# A minibinder for anhydro-N-acetylmuramic acid kinase, variant by variant

The binder covers a surface of anhydro-N-acetylmuramic acid kinase from Shimia made up of a helix face, neighboring loops, and strands bearing two aromatic side chains. Acidic residues and a lysine accompany its nonpolar patches.

Target sequence: MRLNTASFETSRLLVRACRLQDASALTNLMTPSISKWVAAWPTPLTLEATKSILTAAINAAQDGLAFGAVVIAKDTQHIIGWCKLDISESHAELGYWIGEAYQRNGFALELSQGAIAFTFEDLKLDVLRAGAQVENIGSLALLKKLGMTRQNQQSVWAPARKRFEMCEFWSLTSTT

The starting minibinder has 65 residues and meets this surface mainly through two helices: SVEEAFLFYMRRLYRDYSAAAAEAERAGDAERLRRVRKRQKYDFNYYFYFFLKDYPDFDPELVYQ

Computed backbone of the complex, before any changes:
Amino acid sequence: MRLNTASFETSRLLVRACRLQDASALTNLMTPSISKWVAAWPTPLTLEATKSILTAAINAAQDGLAFGAVVIAKDTQHIIGWCKLDISESHAELGYWIGEAYQRNGFALELSQGAIAFTFEDLKLDVLRAGAQVENIGSLALLKKLGMTRQNQQSVWAPARKRFEMCEFWSLTSTT
Amino acid sequence: SVEEAFLFYMRRLYRDYSAAAAEAERAGDAERLRRVRKRQKYDFNYYFYFFLKDYPDFDPELVYQ
């Protein structure tokens, strides 16, 4: 599978491999309320920082190491968020964020369900992993709702805030 | 300090990648070794890029000592 041209769909979302021209839309979506929960996305977010993040994702996709993608609402064709699967030999790790204006519409659950299916069915990996800061009650509740199993807590370096943050990690194993 | 915390993290990451590479070599698993080395390269480029913008006097060679 060519990760730099891959995509998946849900009922309301298109999730497609990112391109450098996506940088402006992602830059404009970022807010402090999003950034505080994601390790790799600082605020204020500059266009140059976004281009560096996208370039790294594109290069990693060429080497089969990640699927970095924009989340597009089908009805408007607007970019509304970000999705990344970091790919190892038998597992992927899911990270995502949804723009503030689009939150509390069920998109995070829908996106995550789509990412699970893509990981198991298209990437043919056995395990999907995800983590969230221990303070992120909403994200942790979502992981439980997805049927994931809590594994451990780890101190994680967050480049966006240049500090260690305690995160809880969960996993889901493919039954097929 | 922030610099000391970053150095501690990067040294741990370097040791972890070095151990994973050594294990792949002992197993004769060339594809696993390739993935470990490339992931290390991308992670290090990423972490140094964001850190050095704010801390330009930080010496990256300290990570490998």

Every structure and effect described here comes from a computer prediction of the interface; none is measured. Each variant is built on the best design so far, the incumbent, and compared with it. All replacements are in the binder.

## p.Arg39Tyr

Q: Binder Arg39, in helix 2, rests against target Leu65 and hydrogen-bonds to the backbone of target Ile87. Would p.Arg39Tyr be a predicted gain or loss for binding?

A: A large loss, so arginine stays. The variant cannot be placed reliably on the target. A rigid ring may be unable to reproduce arginine's reach to the backbone.

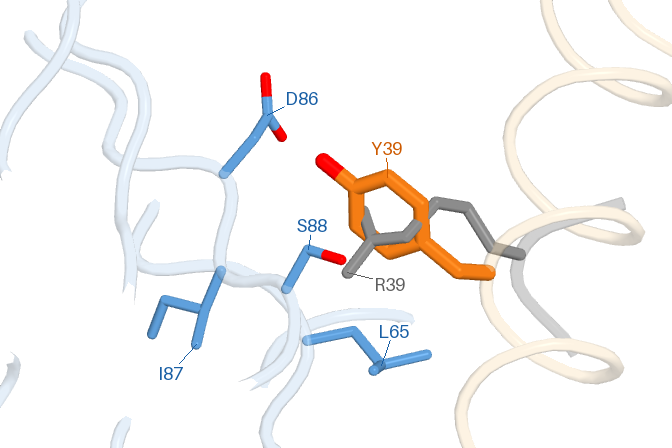
The p.Arg39Tyr site, with the old side chain gray, the new one orange, and target Leu65, Asp86, Ile87 and Ser88 blue. In every panel, a dashed line is a polar contact in that particular model; a bond that most other predictions lack is treated as absent in the text.

## p.Arg35Asn

Q: Binder Arg35, one turn earlier, also touches target Leu65. What is the expected binding outcome of p.Arg35Asn?

A: Likely comparable to the incumbent, which is kept. Asn35 makes no lasting contact, and binder Asp29 no longer sits near target Glu89. Relief of that repulsion may offset the lost packing.

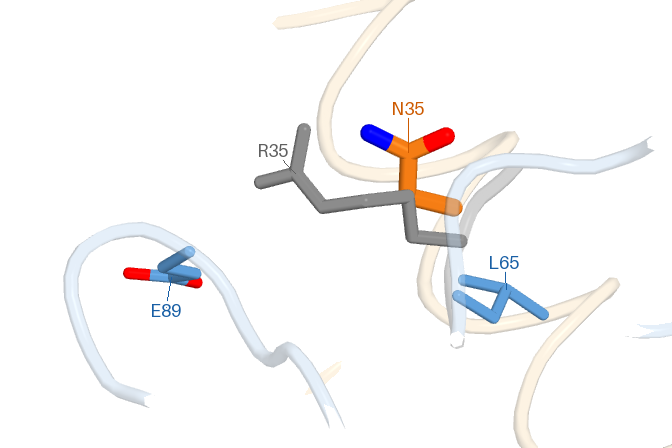
The p.Arg35Asn site with target Leu65 and Glu89.

## p.Phe50Asn

Q: Binder Phe50, in helix 2, lies against target Ile53. Is the p.Phe50Asn variant predicted to hold the target more tightly?

A: Seemingly not; its modelled grip loosens sharply, and it is set aside. Asn50 meets target Pro159 instead, and the binder shifts, losing contacts with target Asn59, Trp157 and Phe164 while forming others. A small polar amide probably suits this nonpolar patch poorly.

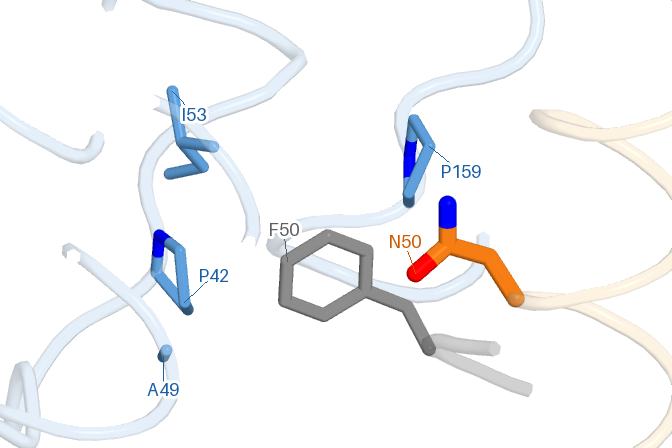
The p.Phe50Asn site with target Pro42, Ala49, Ile53 and Pro159.

## p.Phe6Tyr

Q: Binder Phe6, in helix 1, leans on target Trp157. Would p.Phe6Tyr be a gain or a loss for predicted binding?

A: A loss, so phenylalanine stays. Tyr6 still touches the tryptophan, and the contacts do not explain the drop. The added hydroxyl may be costly to bury.

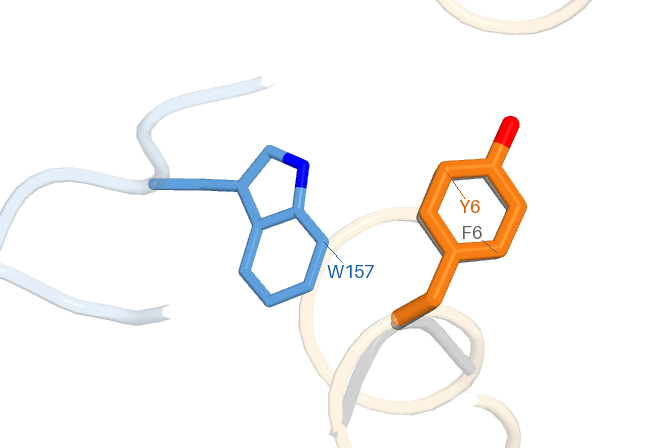
The p.Phe6Tyr site beside target Trp157.

## p.Ala5Gly

Q: Binder Ala5, in helix 1, also contacts target Trp157. How is p.Ala5Gly expected to bind relative to the incumbent?

A: Likely about as well, and alanine is kept. Gly5 only grazes target Trp157 and Phe164, suggesting that the methyl group contributes little.

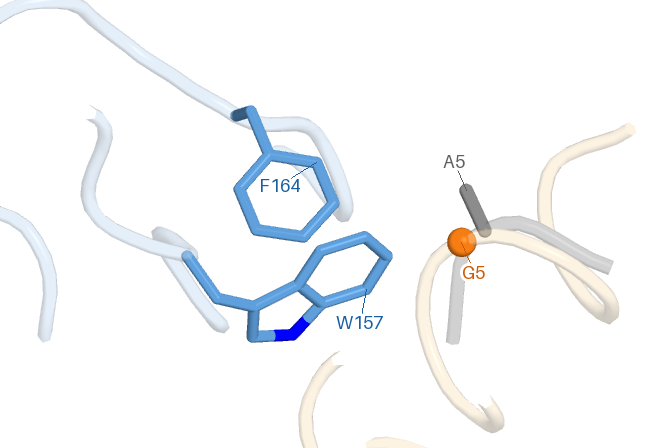
The p.Ala5Gly site with target Trp157 and Phe164.

## p.Tyr9Gly

Q: Binder Tyr9, in helix 1, sits against both target Trp157 and Phe164. Does the modelled p.Tyr9Gly variant hold on more tightly?

A: Seemingly not; its predicted grip is far looser, and the incumbent stands. Gly9 merely brushes target Phe164. Binder Ala5 and Phe8 lose their contacts with the aromatic pair, although binder Phe50 gains target Pro159. A ring at position 9 probably seats this whole stretch of helix, which glycine may also destabilize.

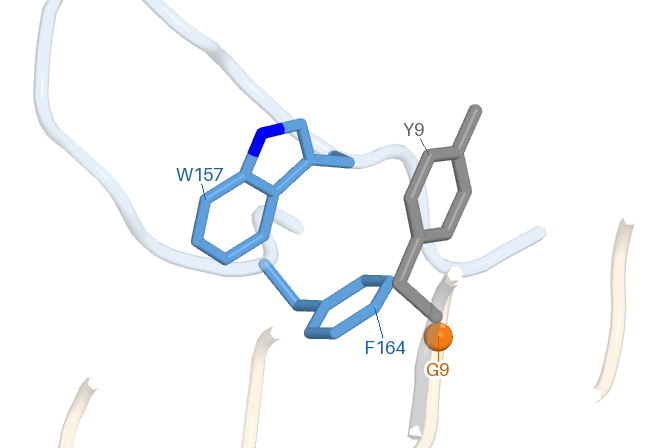
The p.Tyr9Gly site with target Trp157 and Phe164.

## p.Phe50Met

Q: Binder Phe50 presents its ring to target Ile53. Would p.Phe50Met be a computed gain or loss for binding?

A: A gain, and this variant becomes the incumbent. Met50 nestles against target Pro42 and Pro159, and its backbone hydrogen-bonds to target Lys162. Binder Tyr46 takes over target Ile53, binder Arg34 replaces binder Lys38 in a salt bridge to target Asp63, and binder Tyr49 loses its hydrogen bond to target Ser52. A flexible nonpolar chain plausibly fits the two prolines better than a rigid ring does.

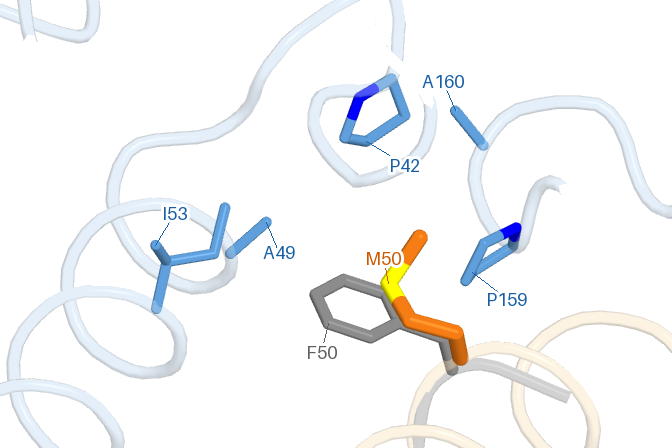
The p.Phe50Met site with target Pro42, Ile53 and Pro159.

## p.Arg32Ile

Q: In the incumbent, Arg32 of helix 2 touches target Glu89 and forms a salt bridge with it. What binding outcome is expected from p.Arg32Ile?

A: Likely comparable, so arginine remains. Ile32 keeps the contact without the charge pairing. The salt bridge may be worth little, as is common where water competes for the charges.

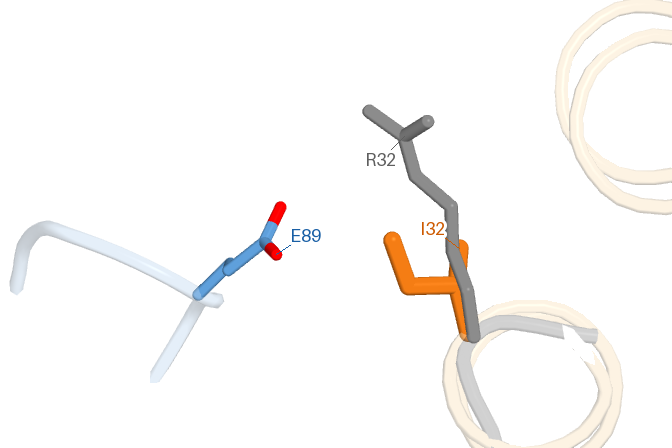
The p.Arg32Ile site beside target Glu89.

## p.Tyr9Phe

Q: Binder Tyr9 still spans target Trp157 and Phe164. Is the p.Tyr9Phe variant predicted to hold on more tightly?

A: Seemingly yes, and it becomes the incumbent. Phe9 keeps both partners, while binder Phe51 loses a contact with target Trp157, so contacts alone do not explain the gain. Removing the hydroxyl may make the ring easier to bury.

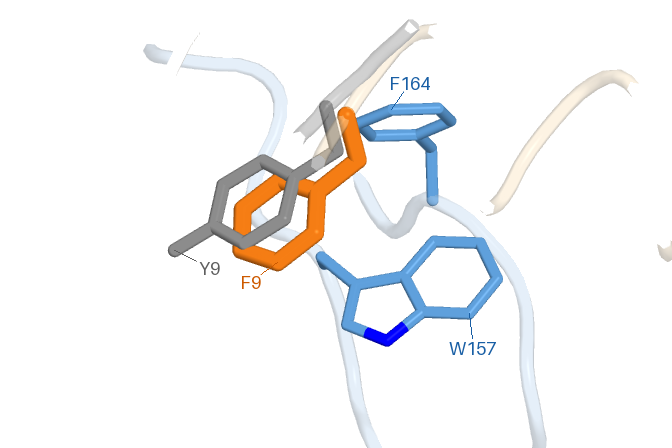
The p.Tyr9Phe site with target Trp157 and Phe164.

## p.Phe51Glu

Q: Binder Phe51, in helix 2, lies along target Lys162. Would p.Phe51Glu be a predicted gain or loss for binding?

A: A large loss, so phenylalanine stays. Glu51 forms a salt bridge with that lysine, hydrogen-bonds to target Trp157, and touches both it and target Pro159. Contacts rearrange elsewhere, with binder Arg35 and Tyr42 losing hydrogen bonds to target Ile87 and Asp63, respectively. The new bonds probably cannot repay the cost of stripping water from a carboxylate in largely nonpolar surroundings.

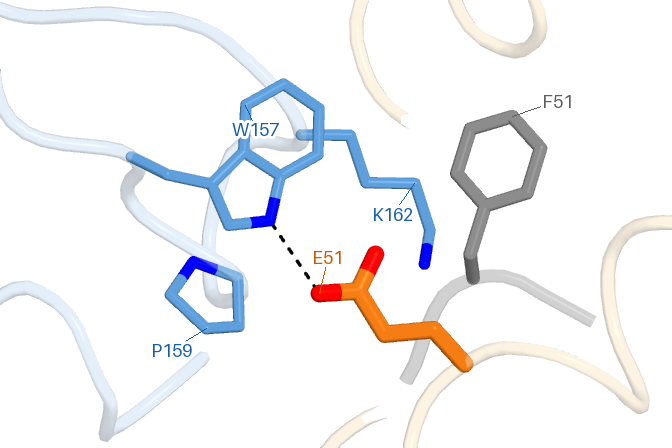
The p.Phe51Glu site with target Trp157, Pro159 and Lys162.

## p.Ala5Leu and p.Arg35Tyr

Q: Binder Ala5 now touches target Trp157 and Phe164. Binder Arg35 contacts target Leu65 and hydrogen-bonds to the target backbone at Gly64 and Ile87. What is the expected binding outcome of p.Ala5Leu with p.Arg35Tyr?

A: Likely comparable to the incumbent; neither is carried forward. Leu5 keeps both aromatic partners. Tyr35 rests on target Leu65 and Ser88, hydrogen-bonding to that serine and the backbone of target Ile87. Binder Tyr46 and Met50 lose target Ala40 and Pro42, respectively, so gains and losses may cancel.

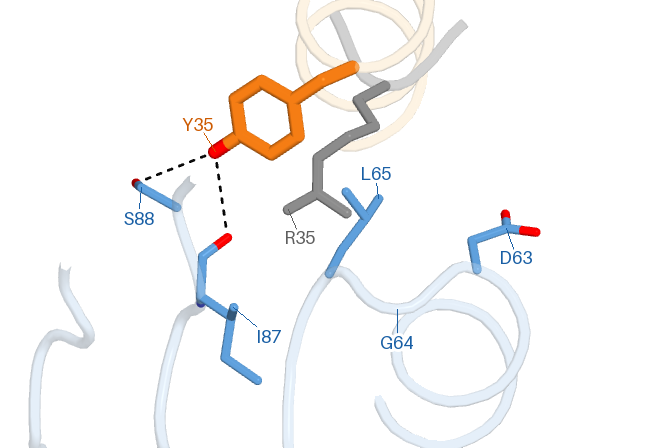
The p.Arg35Tyr site with target Gly64, Leu65, Ile87 and Ser88.

## p.Met50Leu and p.Lys53Trp

Q: Binder Met50 touches target Pro42 and Pro159 and bonds through its backbone to target Lys162. Binder Lys53, a turn later, has no consistent partner. Is a variant with p.Met50Leu and p.Lys53Trp predicted to hold on more tightly?

A: Seemingly not; its computed grip loosens, and both are dropped. Leu50 retains only target Pro159, while Trp53 scarcely reaches target Glu48. Branched leucine may lack methionine's reach, though either replacement could be responsible.

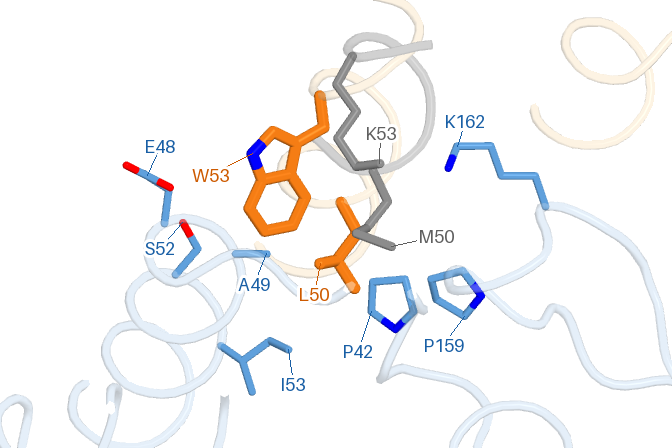
The p.Met50Leu and p.Lys53Trp sites with target Pro42, Glu48, Pro159 and Lys162.

## p.Arg39Thr and p.Tyr42Ser

Q: Binder Arg39 touches target Leu65 and hydrogen-bonds to the target backbone there and at Ile87. Binder Tyr42, also in helix 2, covers target Asn59, Ala60, Asp63 and Leu65, hydrogen-bonding to the aspartate. Would p.Arg39Thr with p.Tyr42Ser be a gain or a loss for modelled binding?

A: A loss, and the incumbent stands. Thr39 still touches target Leu65 but makes neither backbone bond, and Ser42 only skims target Ala56. Both side chains are probably too short, although their effects cannot be separated.

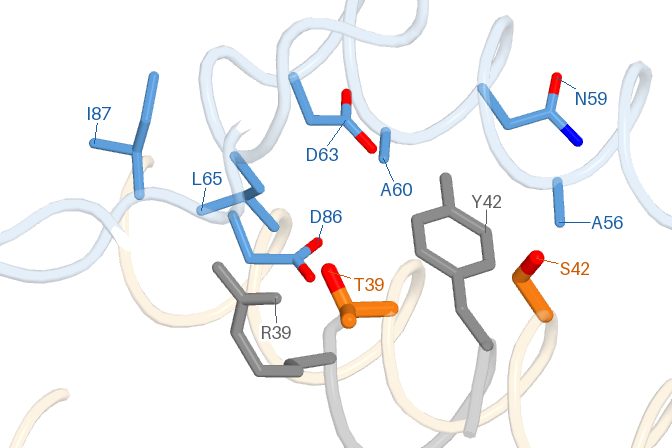
The p.Arg39Thr and p.Tyr42Ser sites with target Ala56, Asp63, Leu65 and Ile87.

## p.Tyr42Asp

Q: Binder Tyr42 combines broad packing with its hydrogen bond to target Asp63. What binding outcome is expected from p.Tyr42Asp?

A: Likely much impaired relative to the incumbent, which is kept. No dependable bound arrangement emerges. Aspartate presumably gives up the ring's packing while bringing a negative charge near target Asp63.

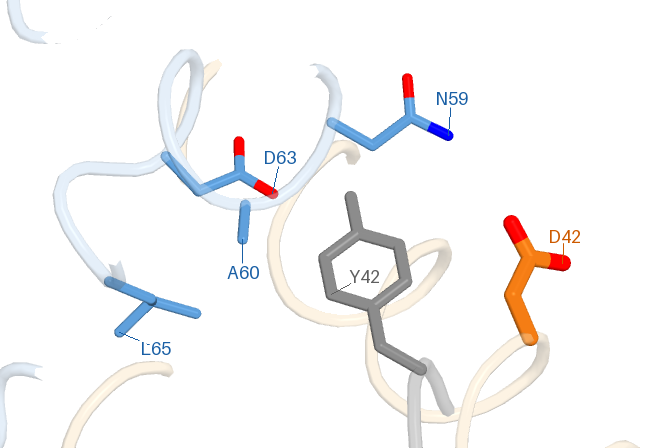
The p.Tyr42Asp site with target Asn59, Ala60, Asp63 and Leu65.

## p.Tyr42His and p.Tyr46Phe

Q: Binder Tyr42 occupies the patch around target Asp63. A turn later, binder Tyr46 touches target Ala40 and Pro159 and hydrogen-bonds to the alanine's backbone. Is a variant with p.Tyr42His and p.Tyr46Phe predicted to hold on more tightly?

A: Seemingly yes, and both enter the incumbent. His42 keeps the hydrogen bond to target Asp63 and sits against target Asn59, Ala60 and Leu65. Phe46 gives up the backbone bond and contacts target Ala40 and Ile53, while binder Tyr49 regains its bond to target Ser52. A compact polar ring may suit the acidic site and a plain ring the nonpolar one, but the credit belongs to the pair.

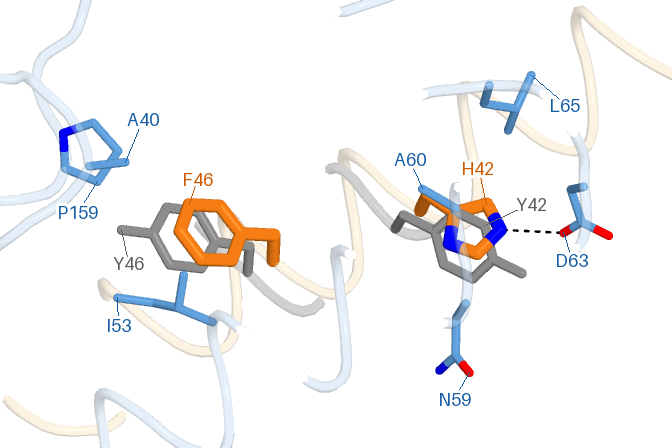
The p.Tyr42His and p.Tyr46Phe sites with target Ala40, Ile53, Asp63 and Leu65.

## p.Phe6Ile

Q: Binder Phe6 still rests on target Trp157. Would p.Phe6Ile be a predicted gain or loss for binding?

A: A large loss, so phenylalanine stays. Ile6 touches the same tryptophan, but binder Phe46 and Phe51 lose target Ile53 and Lys162, respectively. A flat ring here may help seat both helices in a way that a branched chain cannot.

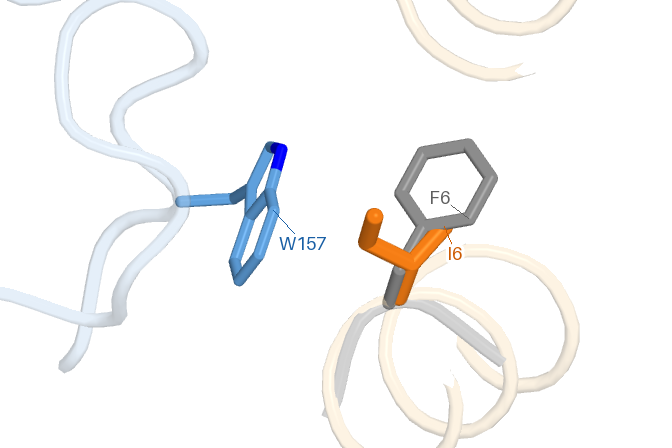
The p.Phe6Ile site beside target Trp157.

## The design with p.Tyr9Phe, p.Tyr42His, p.Tyr46Phe and p.Phe50Met

The best design overall carries these four replacements. Its interface is modelled with confidence, and its predicted binding is far better than that of the start.

Final sequence: SVEEAFLFFMRRLYRDYSAAAAEAERAGDAERLRRVRKRQKHDFNFYFYMFLKDYPDFDPELVYQ

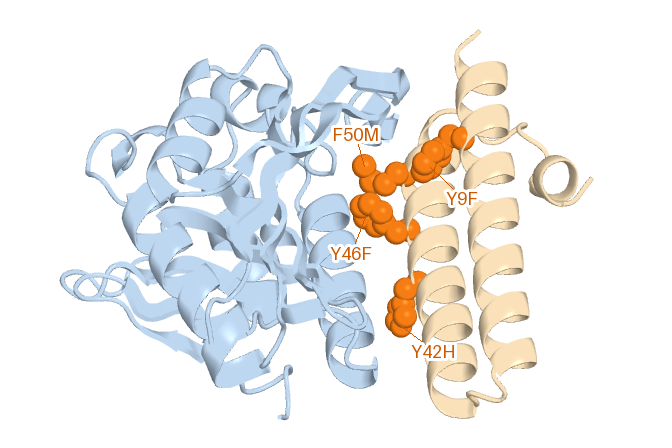
The whole final complex, with the target pale blue, the binder pale orange, and side chains that differ from the start as orange spheres.

## What this target wants from a binder

On binder helix 1, the predictions favor phenylalanine at position 6, against target Trp157, and at 9, against target Trp157 and Phe164. Tyrosine does worse at both, and isoleucine at 6 or glycine at 9 does far worse.

On helix 2, they favor Arg39 for reaching the target backbone, flexible Met50 against target Pro42 and Pro159, and Phe51 beside target Trp157 and Lys162. They also favor, as a pair, His42 bonded to target Asp63 and Phe46 on target Ala40 and Ile53. Binder positions 5, 32 and 35 tolerate the replacements tried.

The predictions argue against tyrosine at binder position 39, shortening 39 and 42 together, a small polar residue at 50, and acidic residues at 42 or 51, even when a salt bridge results. Overall, they favor well-fitted nonpolar side chains on the target's aromatic and proline patches, with hydrogen-bond donors directed at target Asp63 and the nearby backbone.